# Side-chain recognition between a minibinder and a hydrogenase maturation protease

The target is a hydrogenase maturation protease from Actinocrinis.

Target sequence: MSSSVPHAKPGGRAAAGAARAASPSIIVIGVGMKMRGDGGFGAAVIEALRAYPAVVDRVRLAACDGEPARMIDLWQGYRCALVLDAVRGGSERHGFVYRRELDPEVGDFGAQPGGTSHAVGLGAAARLAHVMDRLPGRLILYAVHGRDFRLGAPLSGPVAQAVPELAARIGREVLGALAAAAAGAGKPAKGG

Starting minibinder sequence: MSEEEKARRLRRARRMYDKFAKYLREDYPDLAEEFDKYNPESEEELERVIKIFGKKVLRRMSQ

This is the structural model for those sequences.
């Protein structure tokens, strides 16, 4: 994949995209739509992330309704894609957010979202992308266990509380990675 | 490109093609029947057939 990329000509791409220098290496995709009950979780987290200017300048934020073609178009070419979604879960886990990195080497394309969901799940998109060689470098799912997905319903209380918490977590992880890269840029290996 | 590199790339393309064929047989058997009528041999042909049927699957997912 990227290991056979030819040497890019210096300056050409940079000059064309000076205002947005390099395309971000990370995309955050909020799946779902507002007013679909807990299915609006992904969109709500994307909205909350816009309050973090350092994140907005460093990552691409996108929303989609979960259509597989669009998800694949959004994530291909990125070093890392964070997908934010809601799945049906039992009441004991309502509002809990889990993180799962999908790994095609072990056949793990994510747990199936709740069995009654109408939307095509992340797993189906990831399975197709895998067999078409169009996965991002890393594919990470953040999913909340939702309960109410009715058209017109707002986020449930537990899921609404999870929105700012996940946004802050993602913000810290992105900013932490930037700080770590800067701090380590000139530091040699210990004694060699 | 060396002959060894061409052979490696062709083997990789064949593996992807076989994985895609298995995927179709499991989830879209009518598309797999149509897919099996193709006999691609080169890396480019293998990739092209995958792209054609990938678009067909995507259309099914959108309906």
């Amino acid at each position: 994949m990227s290991s056979s990329v030819p040497h890019a000509k210096p300056g050409g791409r940079a000059a064309a995209g000076a205002a947005r220098a390099a395309s971000p290496s990370i995309i955050v995709i909020g799946v779902g739509m507002k007013m679909r009950g807990d299915g609006g979780f992904g969109a709500a987290v994307i909205e909350a992330l816009r309050a973090y200017p350092a994140v907005v300048d460093r990552v691409r934020l996108a929303a989609c309704d979960g259509e597989p073609a669009r998800m694949i178009d959004l994530w291909q070419g990125y070093r890392c894609a964070l997908v934010l979604d809601a799945v049906r879960g039992g009441s004991e886990r309502h509002g809990f957010v889990y993180r799962r990195e999908l790994d095609p080497e072990v056949g793990d394309f994510g747990a199936q979202p709740g069995g009654t969901s109408h939307a095509v799940g992340l797993g189906a998109a990831a399975r197709l992308a895998h067999v078409m060689d169009r996965l991002p470098g890393r594919l990470i799912l953040y999913a909340v266990h939702g309960r109410d997905f009715r058209l017109g319903a707002p986020l449930s209380g537990p899921v609404a509380q999870a929105v700012p918490e996940l946004a802050a977590r993602i913000g810290r992880e992105v900013l932490g990675a930037l700080a770590a890269a800067a701090a380590g840029a000139g530091k040699p290996a210990k004694g060699g | 490109m060396s002959e060894e590199e061409k052979a490696r790339r062709l083997r990789r393309a064949r593996r992807m093609y076989d994985k895609f064929a298995k995927y179709l047989r499991e989830d879209y058997p009518d598309l797999a029947e149509e897919f099996d009528k193709y006999n691609p041999e080169s890396e480019e042909e293998l990739e092209r057939v995958i792209k054609i049927f990938g678009k067909k699957v995507l259309r099914r997912m959108s309906q």

All structures and outcomes here are computed predictions, and none has been confirmed by experiment.

## 1. Y23→R

In the starting design, which serves as the first template, Y23 of helix 1 lies against the target's R127, L128 and V131. Following Y23→R, the complex is predicted to be far less stable. No reliable binding geometry emerges. Arginine probably suits the nonpolar surface less well than a ring does, and it brings positive charge near R127.

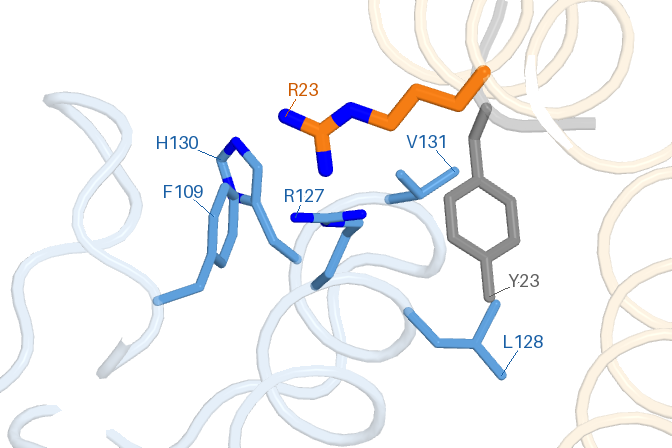
Y23→R near target residues R127, L128 and V131, with the old side chain gray, the new one orange and the target's residues blue. Dashes in these pictures mark polar contacts in a single prediction; the text follows the consensus of the predictions, so the two can differ.

## 2. F20→Y and I50→T

Binder F20 touches target V131 and M132, while I50, on helix 3, also meets M132. The variant carrying F20→Y and I50→T falls far short of the template in the prediction. Its placement is uncertain. Both mutations bring a hydroxyl group to a nonpolar contact, where shedding water may be costly, but their effects cannot be separated.

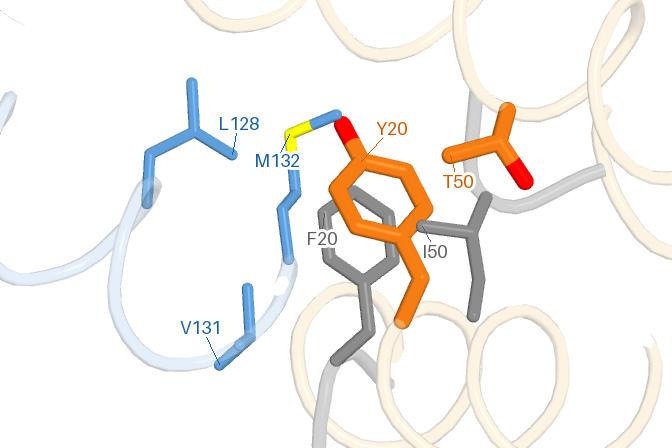
F20→Y and I50→T beside target L128, V131 and M132.

## 3. E26→R and I50→M

Consider E26→R and I50→M, which replace a salt-bridge partner of target R127 and a neighbor of target M132, respectively. Predicted affinity is lower than the template's. The new contacts cannot be assigned. Turning attraction to R127 into repulsion is a plausible cause, although the methionine may contribute.

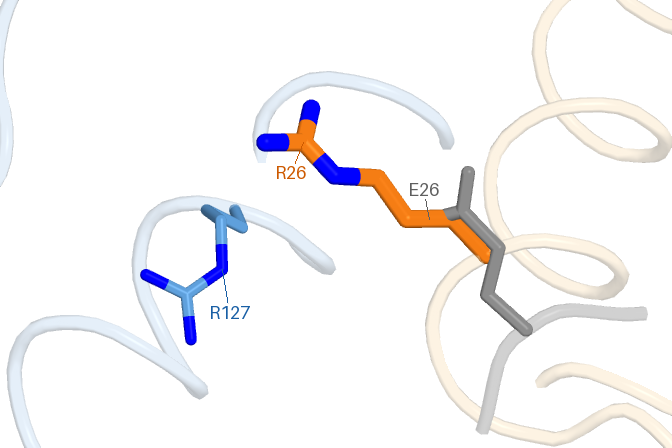
E26→R with target R127.

## 4. F20→M and L58→F

Binder L58, on helix 3, rests against target P68, A69 and L128, and F20 covers target V131 and M132. With F20→M and L58→F, the binder is expected to bind far less tightly than the template. The model finds no dependable arrangement. A rigid ring may fit the leucine's site poorly, or flexible methionine may be an inadequate substitute for F20.

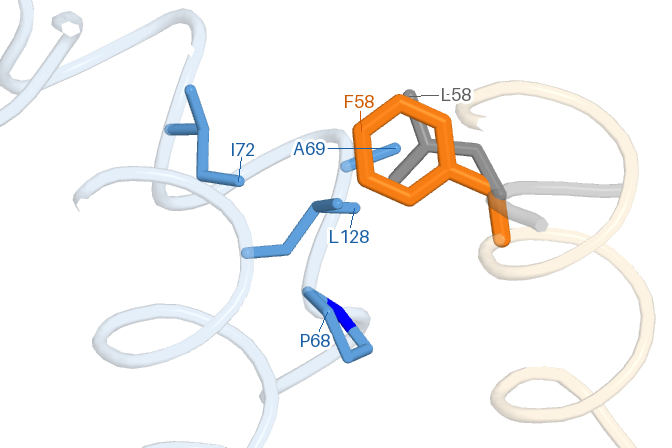
L58→F among target P68, A69, I72 and L128.

## 5. F20→M and L58→Y

The same F20→M mutation, beside target V131 and M132, now accompanies L58→Y at the contact with target P68, A69 and L128. With this pair in place, the target is predicted to be engaged less well than by the template. The loss is smaller than with F58, perhaps because the tyrosine hydroxyl can reach polar surroundings, but the geometry is too uncertain to say.

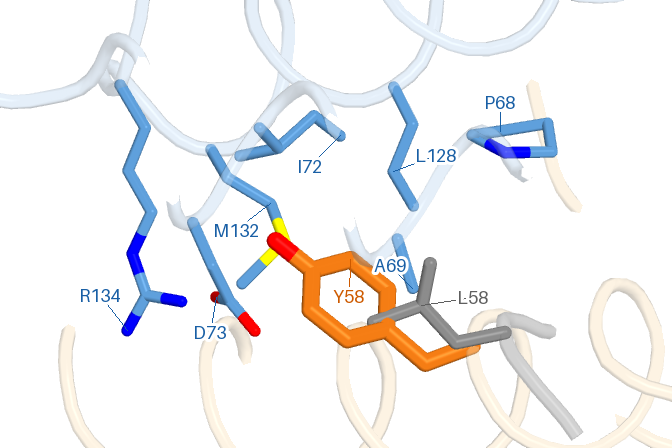
L58→Y with target residues including P68, A69, D73, L128 and R134.

## 6. M61→I

Binder M61, near the end of helix 3, contacts target P68, A124 and L128. For M61→I, the model expects binding to rise sharply. Isoleucine keeps P68 and A124 and meets target G121 in place of L128, while elsewhere binder K19 gains a salt bridge to target D133. The compact, branched side chain may let the helix seat more closely against these small residues. This variant becomes the template.

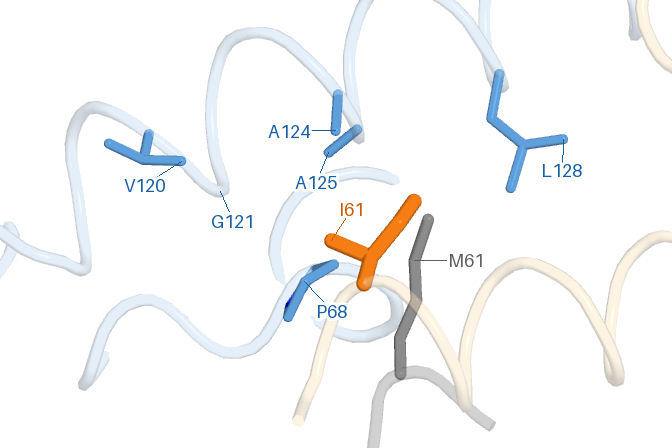
M61→I near target P68, G121, A124 and L128.

## 7. Y23→F and V57→A

Binder Y23 spans target R127, L128 and V131, and binder V57 also touches L128. Following Y23→F and V57→A, the modelled complex is much less stable. It has no well-defined geometry. One mutation removes a hydroxyl and the other trims nonpolar surface, and either loss could be responsible.

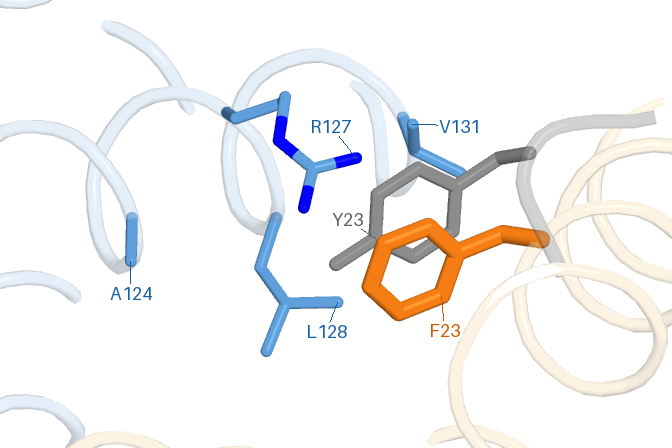
Y23→F beside target A124, R127, L128 and V131.

## 8. V57→I and L58→V

On helix 3, V57 meets target L128, and L58 reaches target P68, A69 and L128. The combination V57→I and L58→V is predicted to underperform the template by a wide margin. I57 retains L128, but V58 touches only A69. The shorter side chain at 58 apparently cannot span the site, and extra bulk next door does not seem to compensate.

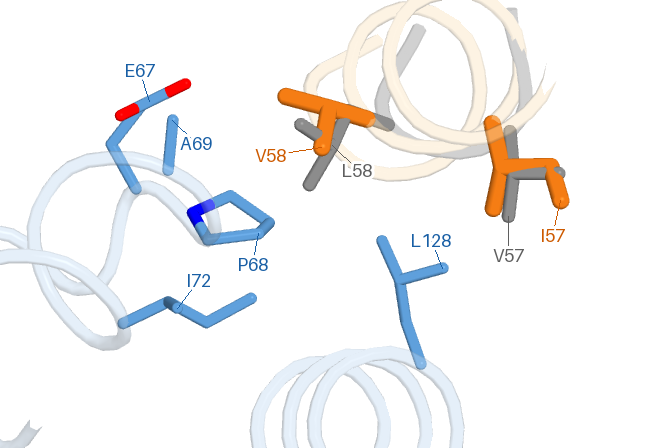
V57→I and L58→V with target P68, A69 and L128.

## 9. L58→F and I61→L

Consider L58→F and I61→L. Both original residues touch target P68, with L58 extending to target A69 and L128, and I61 to target G121 and A124. Relative to the template, computed affinity is greatly lowered. No trustworthy contacts are available. Since both replacements remain hydrophobic, shape is the likelier problem, at either position or both.

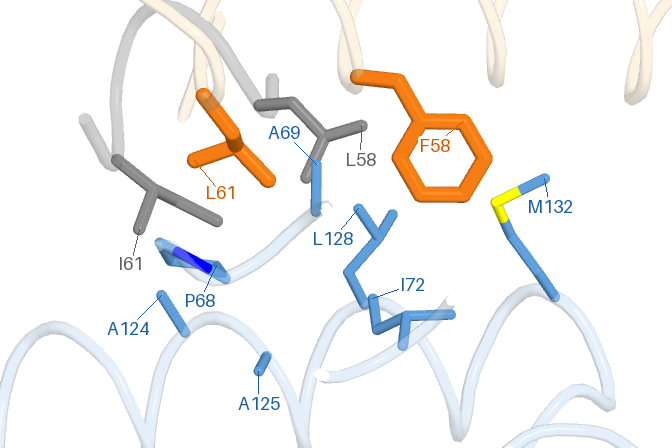
L58→F and I61→L among target P68, A69, A124 and L128.

## 10. Y23→W and D27→A

Binder Y23 lies across target R127, L128 and V131, while binder D27 rests against R127 and pairs with its charge. The binder with Y23→W and D27→A is expected to bind much more weakly than the template. Its position on the target is unresolved. The larger ring may crowd its site, and alanine cannot form the salt bridge.

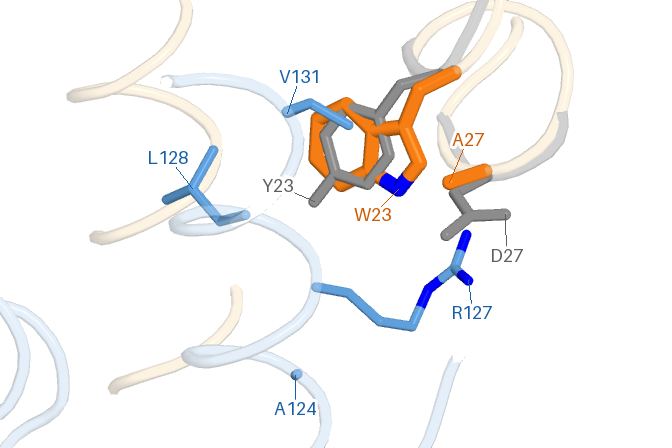
Y23→W and D27→A, superimposed on the template's pose, near target R127, L128 and V131.

## 11. K19→E

Binder K19, on helix 1, touches target V131 and forms a salt bridge with target D133. With K19→E in place, predicted engagement of the target is far poorer. The model cannot place the variant with confidence, but this mutation stands alone, so the loss belongs to position 19. Repulsion between glutamate and D133 is the likely reason.

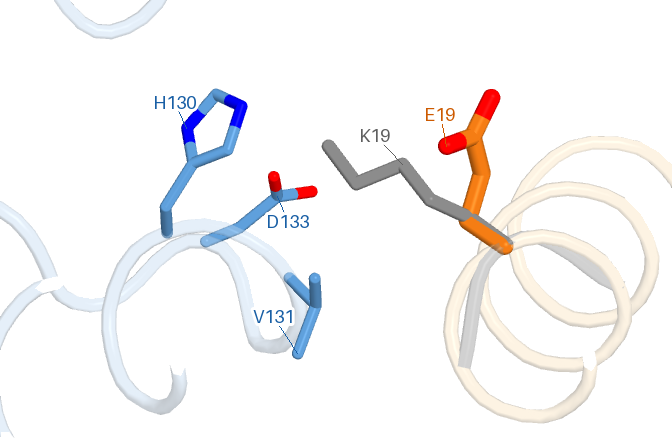
K19→E, superimposed on the template's pose, beside target H130, V131 and D133.

## 12. K19→R and S62→A

Binder K19 engages target V131 and D133, whereas binder S62 only grazes target E67 and P68. For K19→R with S62→A, the model expects binding to strengthen. R19 preserves the lysine's contacts and adds a hydrogen bond to the V131 backbone, and A62 settles against P68. Arginine's broad guanidinium group can serve a carboxylate and a carbonyl at once, while alanine suits both a helix and a neighboring proline ring. Either may supply the gain, and both enter the template.

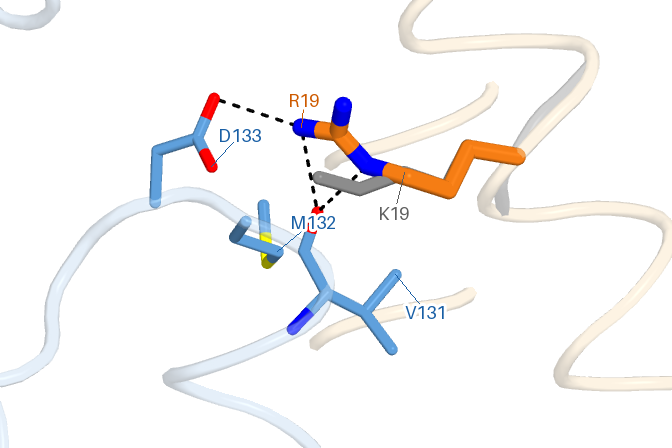
K19→R with target V131, M132 and D133, the previous binder superimposed on the new pose.

## 13. M16→L and V57→Q

In this template, binder M16 contacts target M132, and V57 contacts target L128. Following M16→L and V57→Q, the predicted stability of the complex drops steeply. L16 meets target D133 instead, and Q57 stays on L128. Binder R19 loses its D133 salt bridge and I61 leaves target G121, although R19 gains a hydrogen bond to the backbone of target H130 and binder F20 reaches L128. The interface seems to shift unfavorably, and a polar amide against leucine may add to the cost.

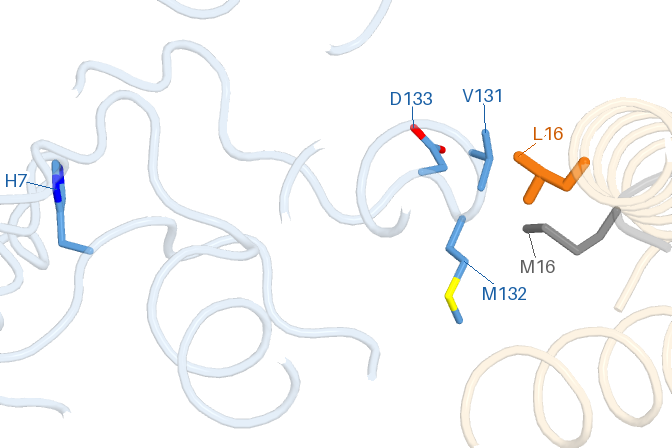
M16→L near target V131, M132 and D133.

## 14. K51→E and G54→M

On helix 3, K51 makes no lasting contact with the target, and G54 scarcely reaches target L128. The variant with K51→E and G54→M is predicted to outperform the template. M54 lies against target L128, M132 and R134, while E51 still has no steady partner. Methionine probably fills space that glycine leaves empty, though a longer-range effect of the charge reversal cannot be excluded. Both mutations are carried forward.

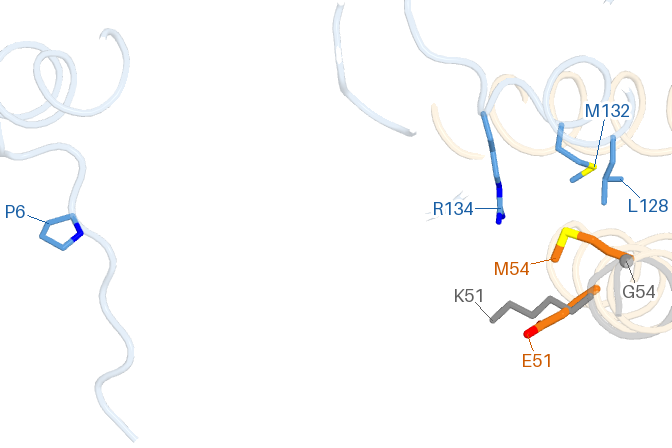
G54→M and K51→E with target L128, M132 and R134.

## 15. F20→L and L58→R

Consider F20→L and L58→R, where F20 now touches target M132 and L58 still covers target P68, A69 and L128. Modelled affinity is far below the template's. L20 contacts target V131, and R58 finds no stable partner. Binder R19 also loses its backbone hydrogen bond, D27 its packing against target R127, and M54 its contact with target R134. A charge at the nonpolar site of L58 could unsettle the whole interface, though the lost ring may matter too.

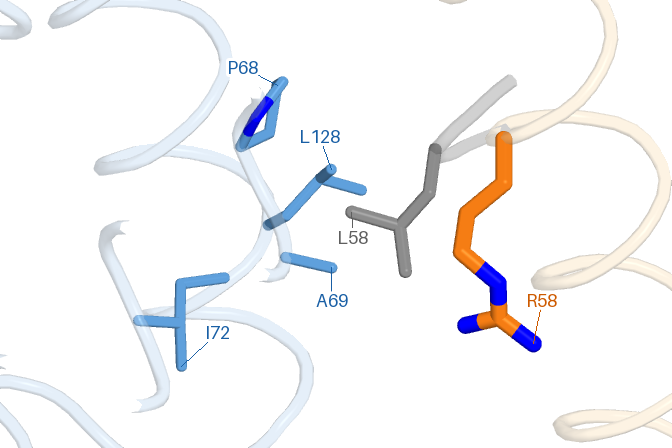
L58→R beside target P68, A69, I72 and L128.

## 16. R19→G and F20→P

Binder R19 holds target V131 and D133, and adjacent F20 meets target M132. With R19→G and F20→P, the binder is expected to bind far less tightly than the template. No credible docking results. Glycine removes the arginine's side-chain interactions, and both glycine and proline tend to disrupt helices, so helix 1 itself may suffer.

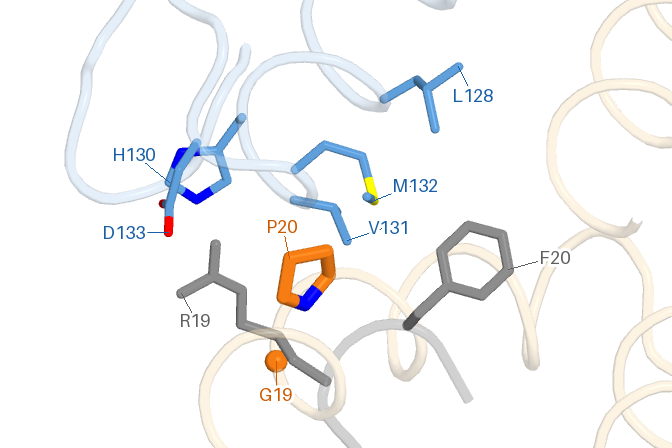
R19→G and F20→P, superimposed on the template's pose, near target V131, M132 and D133.

## 17. D27→E and I50→M

Binder D27 lies against target R127 in a salt bridge, and I50 touches target M132. With D27→E and I50→M in place, the target is predicted to be engaged about as well as by the template. E27 only brushes R127, and M50 keeps M132. Binder F20 gains contact with target V131, as do V57 and I61 with target L128. Added packing may offset the lost ion pair. The template stays unchanged.

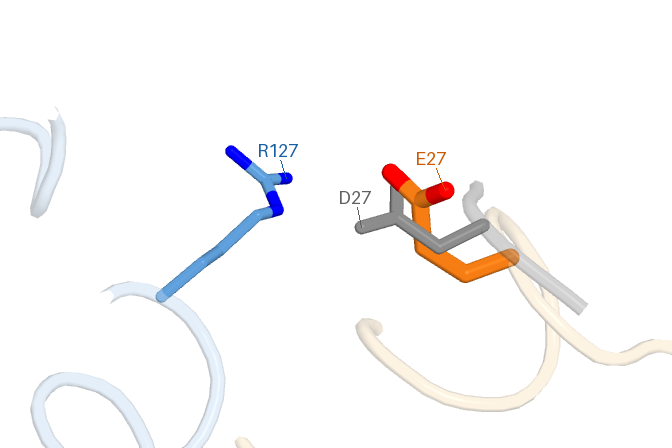
D27→E with target R127.

## 18. R19→L and A62→V

Binder R19 hydrogen-bonds to the backbone of target V131 and pairs with target D133, while A62 rests on target P68. For R19→L with A62→V, the model expects binding to fall sharply. The binder adopts a different pose, with L19 against target A69, I72 and M132 and V62 lacking steady contact. The arginine's polar interactions may help set the binder's orientation, although bulk at 62 could also displace it.

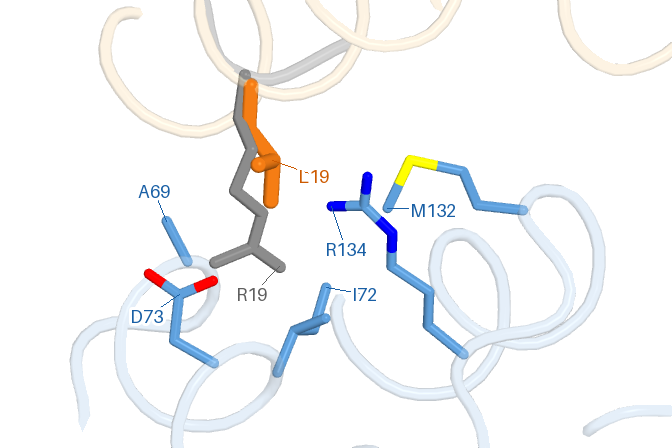
R19→L near target A69, I72 and M132, with the template superimposed on the new pose.

## What the predictions favor

The best design is variant 14, which carries K19→R, K51→E, G54→M, M61→I and S62→A. It is predicted to bind far better than the starting design, with a confidently modelled interface.

Final sequence: MSEEEKARRLRRARRMYDRFAKYLREDYPDLAEEFDKYNPESEEELERVIEIFMKKVLRRIAQ

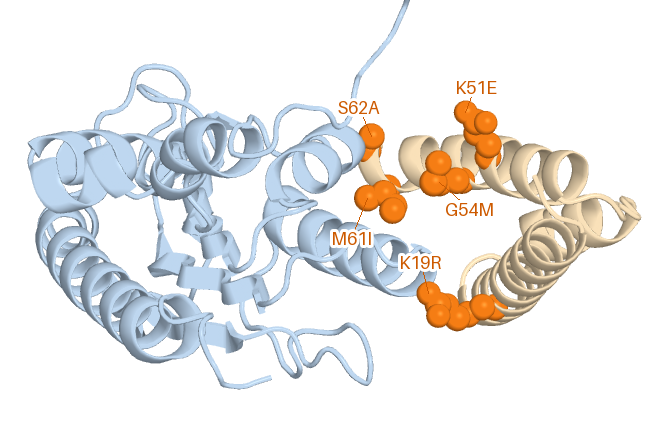
The whole final complex, with the target pale blue, the binder pale orange and side chains that differ from the start as orange spheres.

The predictions favor closely fitted nonpolar side chains over the target's helical surface. On binder helix 3, these are leucine at 58 against target P68, A69 and L128, and isoleucine at 61 against target P68, G121 and A124. The latter is the only gain traced to a single mutation. Methionine at 54 and a small alanine at 62 add packing within improved pairs, and position 50 appears to accept isoleucine or methionine. On helix 1, M16, F20 and Y23 complete the cover over target L128, V131 and M132.

Around this patch, the predictions favor complementary charge. Binder position 19 calls for a positive side chain facing target D133, with arginine also reaching the target backbone. Acidic residues at 26 and 27 face target R127, although the salt bridge from 27 appears dispensable when packing grows elsewhere.

The clearest things to avoid are glutamate at binder position 19 and arginine at 23. Paired mutations also argue, less directly, against positive charge at 26, polar groups at 20, 50 or 57, a shorter, aromatic or charged residue at 58, and helix breakers in helix 1. Even conservative hydrophobic exchanges often accompany large predicted losses, so this surface seems to require the right shape as well as nonpolar character.